The binder covered a surface of the energy transducer TonB from Sphingobium where an exposed strand edge lay beside a helix, bordered by loops and an arginine from another helix.

Target sequence: ARVRSWLYAHKIYPRRARMRHEEGVVKVRFVIDRAGMLIEGRVISSSGCASLDEEAAAMLHRASPYPKAPSDISGDRIEFTAPVEFVLPV

Starting minibinder, 93 residues: GKKTYKAKDGVVFEVIDEDGKYVVVKGIAEFEADSSEISKKSRKALEKALAILKEIDDDDNAPLEISWRLNAKRDKNGKLKATGKFTLKKKKQ

Folding the sequences together gives this model.
Amino acid sequence: ARVRSWLYAHKIYPRRARMRHEEGVVKVRFVIDRAGMLIEGRVISSSGCASLDEEAAAMLHRASPYPKAPSDISGDRIEFTAPVEFVLPV
Amino acid sequence: GKKTYKAKDGVVFEVIDEDGKYVVVKGIAEFEADSSEISKKSRKALEKALAILKEIDDDDNAPLEISWRLNAKRDKNGKLKATGKFTLKKKKQ
């Protein structure tokens, strides 16, 4: 929850997509280490709009470093999957 | 066919044109710094790869496949070194 909320706080609606009223969902998968550094990232489901896909990848990087994993989560690599929604106000 | 290029500014890029159906940008960047600077340098390298892709193909009506991986290790002198690898692939219909 903390990691996803942290990621979503770094979302920027790309200007080109906003001007063209492009909306969609980009699903991402990413891996952080225990220090919160992004070590892998991938768009696993495209929105169909390259500008939205690009922003999803950019926000993954922009959010690094992430909040550190709680001590009760084991492993040196923590994997997340998250939908990134791009929706404009009516 | 495939075309390969080496790009400027300290990051090595390979651009592949798969018979006009896909544009693929692969990038490799090496970093020396503390962990916070490595994240910033990696972000800047990805931004450069995306800029290269946009110069080649600026069509928003296509999915963009993006993957990125960072391998970081300490060298024998205790300095943190990392290699960032990313692949951008865009297909056209």

The binder met this surface with its first helix, its fourth strand and the loop between them. All structures and binding changes described here were computational predictions, not experimental observations. Each design was made by mutating the running best, initially the starting binder.

## Design 1

Lysine was put in place of Leu70, which lay in the fourth strand against target Met37 and Ile39 and paired with the Ile39 backbone. Predicted binding deteriorated versus the running best. Lysine kept the Ile39 contacts and hydrogen-bonded to the backbone of target Leu38, but left Met37, which binder Ser35 now touched. A charged side chain probably suited this nonpolar patch less well.

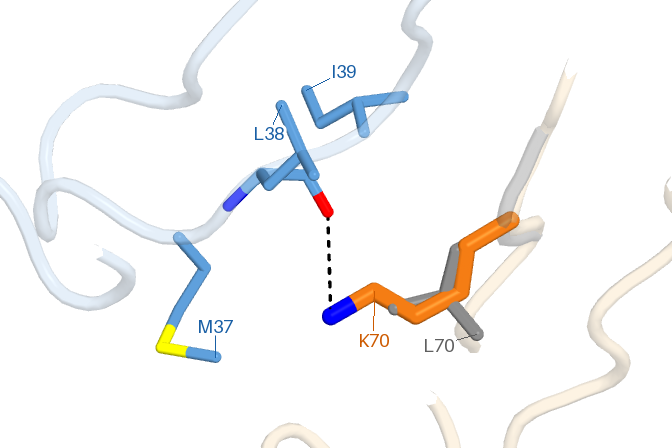
Lysine (orange) in place of Leu70 (gray), with target Met37, Leu38 and Ile39 (blue). Each close-up shows one of several predicted models, with close polar atoms joined by dashes; the discussion ignores those that don't recur across predictions.

## Design 2

Glutamate went in place of Leu70, the same neighbor of target Met37 and Ile39. The variant's computed affinity came out far behind the running best. No reliable binding arrangement emerged. Stripping water from a carboxylate beside nonpolar residues was probably costly, and glutamate offered less hydrocarbon for packing than lysine.

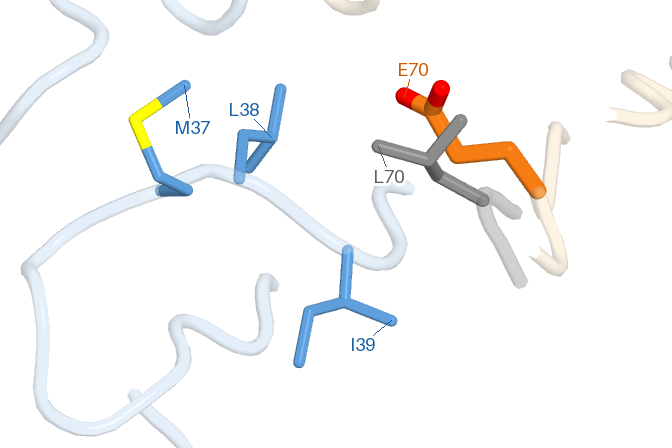
Glutamate in place of Leu70, with target Met37, Leu38 and Ile39.

## Design 3

This design had glutamate in place of Ser39 and leucine in place of Asp58. The helix serine had hydrogen-bonded to target Ser64, and the loop aspartate had formed a salt bridge with target Arg16. Relative to the running best, predicted affinity was greatly lowered. The binder could not be placed with confidence. Losing the charge pair may have contributed, but the mutations were not separated.

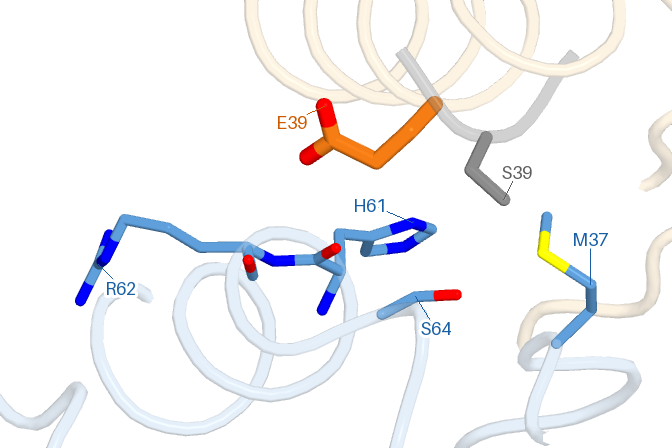
Glutamate in place of Ser39, with target Met37, His61, Arg62 and Ser64.

## Design 4

Alanine was put in place of Ser39, the partner of target Ser64, and histidine in place of Arg69, a strand residue resting on target Glu40. The modelled interface was plausibly about as stable as before, and neither mutation was kept. Alanine touched Ser64 without a hydrogen bond, while histidine only grazed the target, suggesting that neither original side chain was essential.

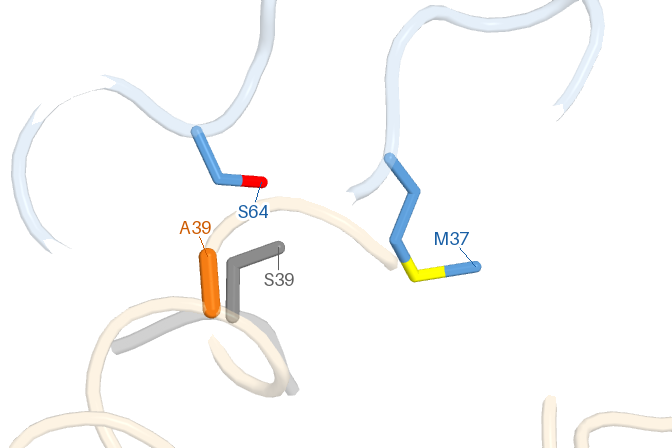
Alanine in place of Ser39, with target Met37 and Ser64.

## Design 5

Arginine went in place of Lys90, a fifth-strand residue that brushed target Ala50. The prediction classed the mutant as affinity-reducing. Arginine's contact was equally faint and did not explain the result. Elsewhere, binder Asp58 and Ala62 lost backbone hydrogen bonds to target Arg16 and Ala50, respectively, and binder Leu70 left target Met37.

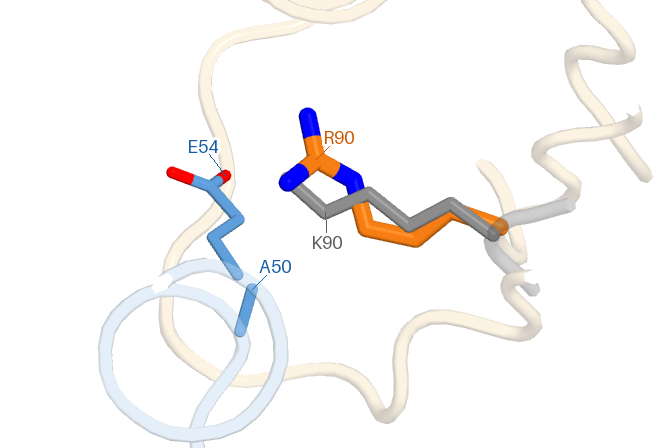
Arginine in place of Lys90, with target Ala50 and Glu54.

## Design 6

Glycine was put in place of Asp58, which had held target Arg16 through a salt bridge and a backbone hydrogen bond. The mutation was expected to lower affinity. Glycine made no lasting contact, and binder Asp60 lost some of its hold on target Arg16 and Ser51. Binder Asp59 took up a salt bridge with Arg16, apparently too little to compensate in a more flexible loop.

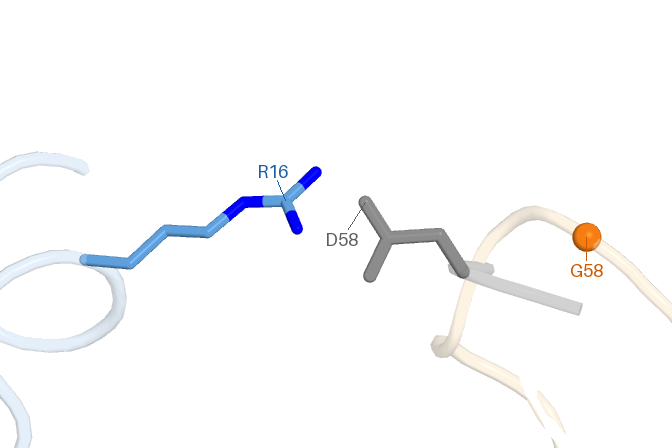
Glycine in place of Asp58, with target Arg16.

## Design 7

Methionine went in place of Ser42, a helix residue that just reached target His61. Predicted binding improved, and this design became the running best. Methionine also made only light contact, but binder Ala62 gained a backbone hydrogen bond with target Gly48, and binder Trp68 settled against target Ala57 and Leu60. The benefit may have been indirect, through better seating of the binder.

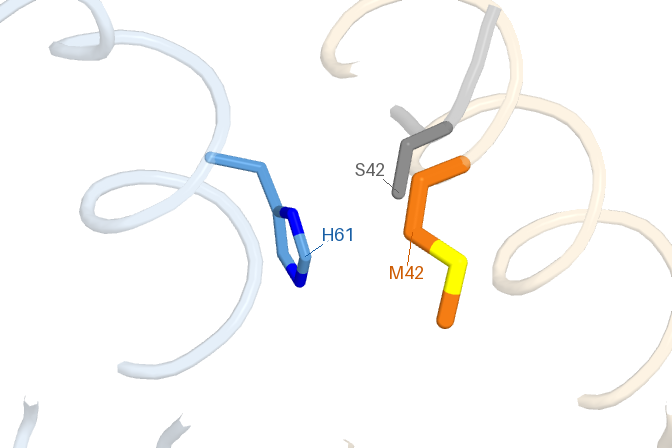
Methionine in place of Ser42, with target His61.

## Design 8

This design had histidine in place of Lys54 in the helix and tyrosine in place of Asp58. The old residues had formed salt bridges with target Glu54 and Arg16, respectively. Computed affinity came out far behind the running best. Both rings touched and hydrogen-bonded to those same partners, while binder Asp60 and Ala62 lost contacts. Hydrogen bonds seemed poor substitutes for charge pairs, though each mutation's share was unknown.

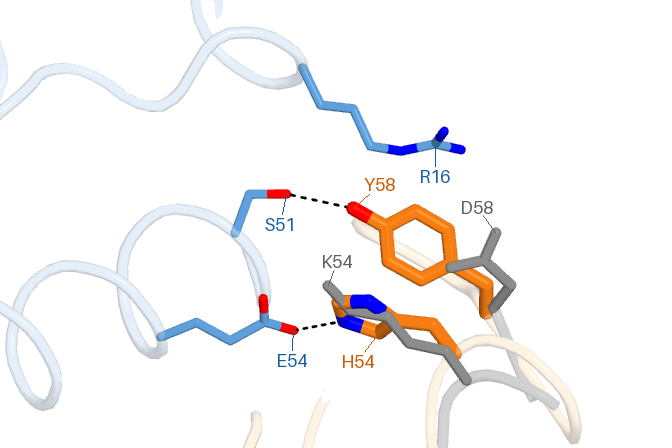
Tyrosine in place of Asp58 and histidine in place of Lys54, with target Arg16, Ser51 and Glu54.

## Design 9

Leucine was put in place of Met42, which skimmed target His61, and methionine in place of Leu70, which rested on target Met37 and Ile39. Relative to the running best, predicted affinity was lowered. Leucine packed against His61, methionine preserved the strand contacts, and binder Ile38 reached Met37. These contacts did not account for the decline.

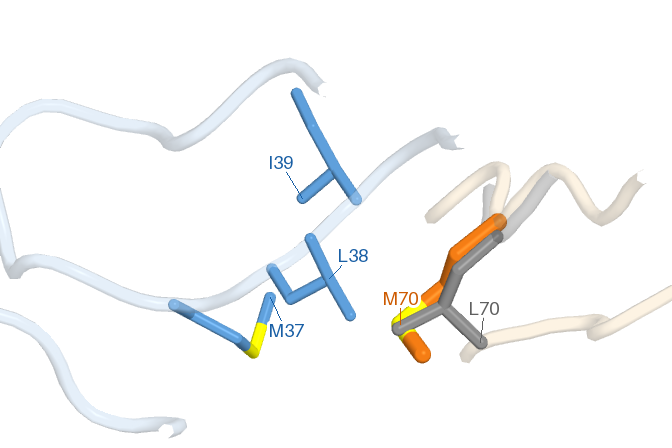
Methionine in place of Leu70, with target Met37, Leu38 and Ile39.

## Design 10

Arginine went in place of Lys54, the salt-bridge partner of target Glu54. The modelled interface was plausibly as stable as before, and lysine was retained. Arginine kept the bridge and hydrogen-bonded to target Ser51, but approached the positively charged target Arg16. Repulsion may have offset the added bond.

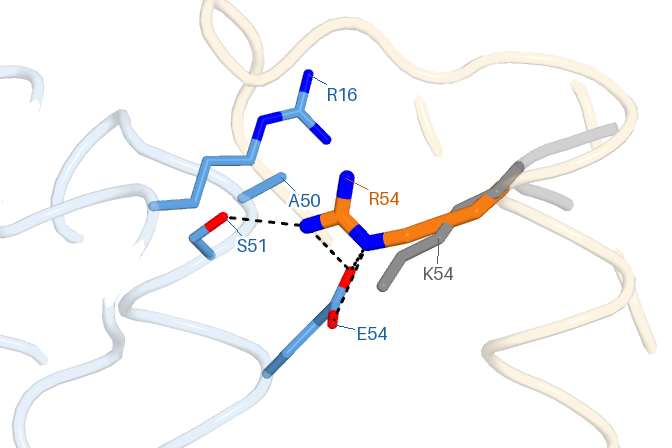
Arginine in place of Lys54, with target Arg16, Ala50, Ser51 and Glu54.

## Design 11

This design had threonine in place of Met42, which grazed target His61, and valine in place of Leu64, a loop residue lying against target Ala50 and Glu54. The mutant was predicted to be affinity-reducing. Valine kept Ala50 and a backbone hydrogen bond to target Asp53 but missed Glu54, and binder Ala62 and Trp68 lost contacts. Valine's shorter reach or threonine's weaker helix preference could have been responsible.

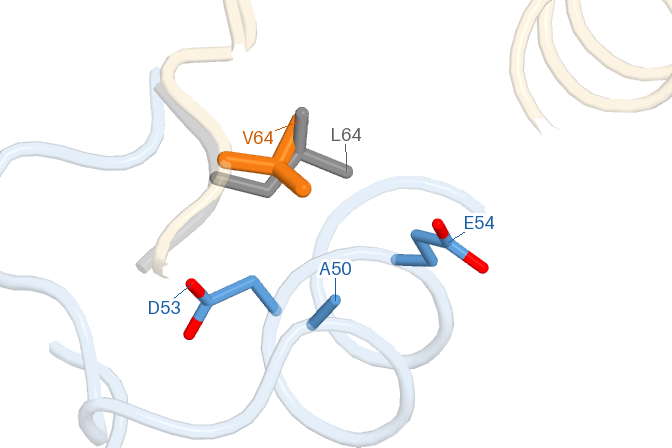
Valine in place of Leu64, with target Ala50, Asp53 and Glu54.

## Design 12

Leucine was put in place of both Ser39, which hydrogen-bonded to target Ser64, and Pro63, a loop residue lightly touching target Ser46, Gly48 and Asp53. The pair was expected to lower affinity sharply. No dependable complex was obtained. Crowding at binder position 39 or an altered loop shape were both possible causes.

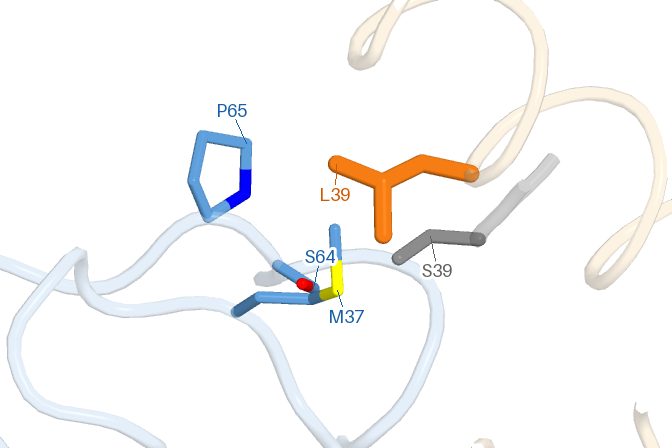
Leucine in place of Ser39, with target Met37, Ser64 and Pro65.

## Design 13

Alanine went in place of Pro63, at the fringe of target Ser46, Gly48 and Asp53. Predicted binding held about steady, and the running best was unchanged. Alanine made the same faint contacts, suggesting that the loop did not depend on the proline ring.

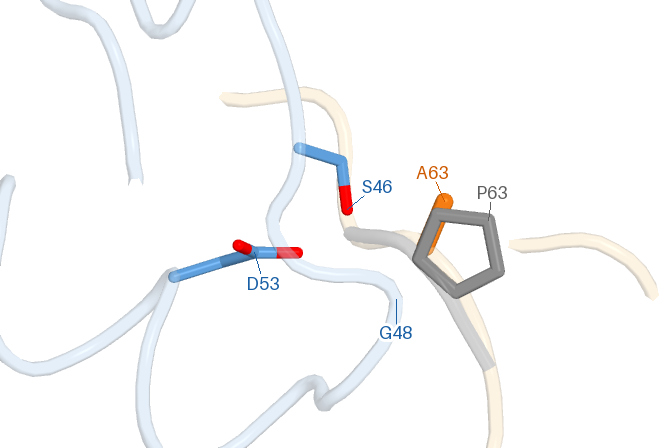
Alanine in place of Pro63, with target Ser46, Gly48 and Asp53.

## Design 14

Proline was put in place of Lys54, the helix residue paired with target Glu54. The variant's computed affinity fell far behind the running best. Its position on the target was uncertain. Proline could supply neither a positive charge nor a backbone amide hydrogen, so it probably disturbed the helix as well as removing the salt bridge.

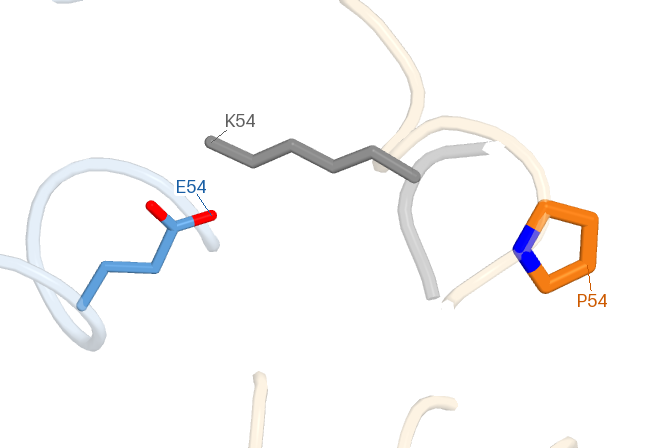
Proline in place of Lys54, overlaid on the earlier design's pose, with target Glu54.

## Design 15

Glutamate went in place of Leu64, which touched target Ala50 and Glu54 and bonded through its backbone to target Asp53. Predicted affinity was greatly lowered relative to the running best. Glutamate found no stable partner, and binder Asp58 lost target Arg16, although binder Asp60 gained a salt bridge with target Arg20. Repulsion from the acidic Asp53 and Glu54 probably displaced the loop.

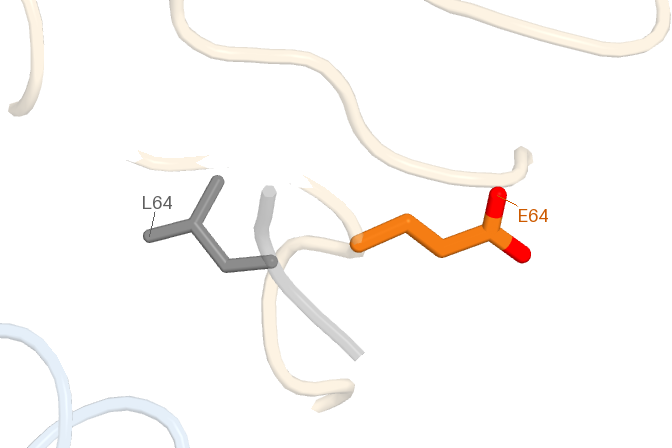
Glutamate in place of Leu64, with the old binder overlaid on the new pose and no target residue near enough to draw.

## Design 16

This design had leucine in place of Arg43, a helix residue touching target His61, and phenylalanine in place of Trp68. From the fourth strand, tryptophan had contacted target Leu38, Glu40, Gly41, Ala57, Leu60 and His61. The modelled interface was plausibly more stable, and both mutations entered the running best.

Leucine lay against target Ala58 and His61. Phenylalanine kept the backbone pairing with Gly41 and every neighbor except Ala57, which binder Leu46 now touched. The less bulky, nonpolar pair may have fitted the target helix more closely, but neither mutation could be credited alone.

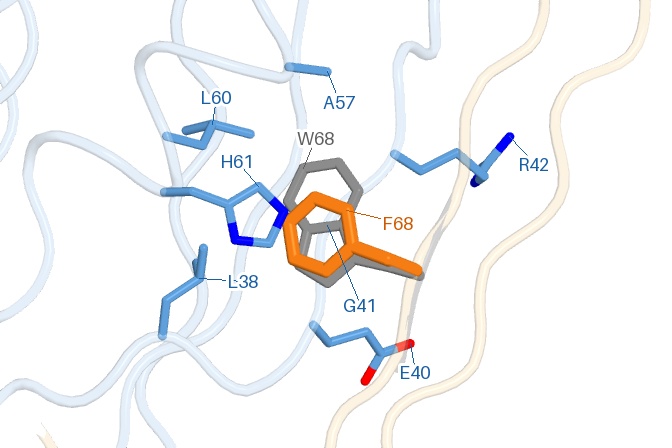
Phenylalanine in place of Trp68, with target Leu38, Glu40, Gly41, Arg42, Ala57, Leu60 and His61.

## Design 17

Lysine was put in place of Glu30, a third-strand residue without persistent target contact, and proline in place of Ser39, which hydrogen-bonded to target Ser64. The prediction classed the mutant as affinity-enhancing, and it became the running best. Lysine stayed out of contact, while proline rested on Ser64. Binder Ile38 and Leu46 gained target Met37 and Ala58, respectively, while binder Leu64 and Ile66 lost some packing. Proline may have suited this early part of the helix, though the distant charge reversal could also have contributed.

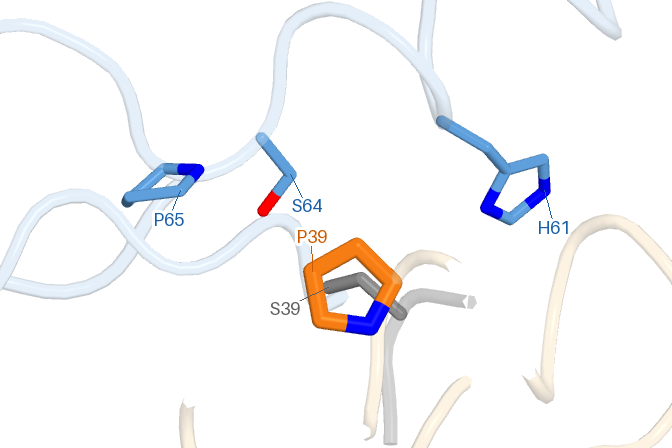
Proline in place of Ser39, with target His61, Ser64 and Pro65.

## Design 18

Glutamate again went in place of Leu64, which now lay against target Ala50 and Asp53. The mutation was expected to lower affinity and was not kept. Glutamate made no lasting contact, binder Asp58 released target Arg16, and binder Asp60 paired with target Arg20. Charge repulsion again seemed to have shifted the loop.

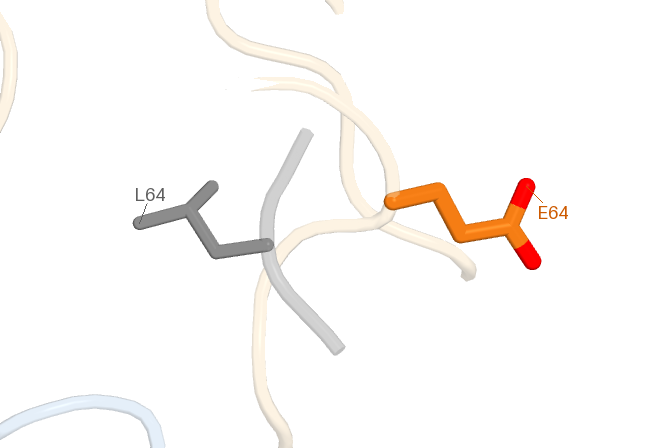
Glutamate in place of Leu64, with the old binder superimposed on the new pose and no target residue close enough to show.

## The overall best design

Design 17 was the best overall, with far better predicted binding than the start. It carried lysine in place of Glu30, proline in place of Ser39, methionine in place of Ser42, leucine in place of Arg43 and phenylalanine in place of Trp68, and its interface was modelled with confidence.

Final sequence: GKKTYKAKDGVVFEVIDEDGKYVVVKGIAKFEADSSEIPKKMLKALEKALAILKEIDDDDNAPLEISFRLNAKRDKNGKLKATGKFTLKKKKQ

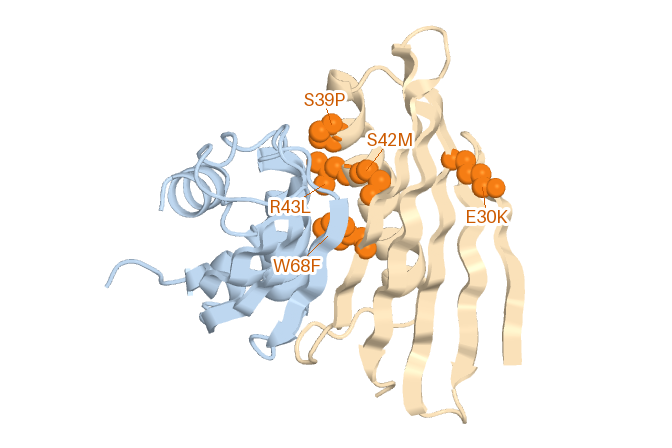
The final complex, with the target pale blue, the binder pale orange and side chains differing from the start as orange spheres.

The predictions favored a binder strand whose Ile66, Phe68 and Leu70 paired with the backbone of target Val43, Gly41 and Ile39 and supplied nonpolar side chains, including an aromatic ring at position 68. In the binder helix, they favored methionine at 42 and leucines at 43, 46 and 50 against the target helix, with lysine or arginine at 54 opposite target Glu54. In the loop, they favored Asp58 and Asp60 facing target Arg16, backbone bonds from Ala62, and leucine at 64.

Binder position 39 appeared to suit compact residues such as serine, alanine or proline, although it was never mutated alone. The predictions disfavored charge at binder position 70, glutamate at 64, proline at 54 and loss of the aspartate at 58.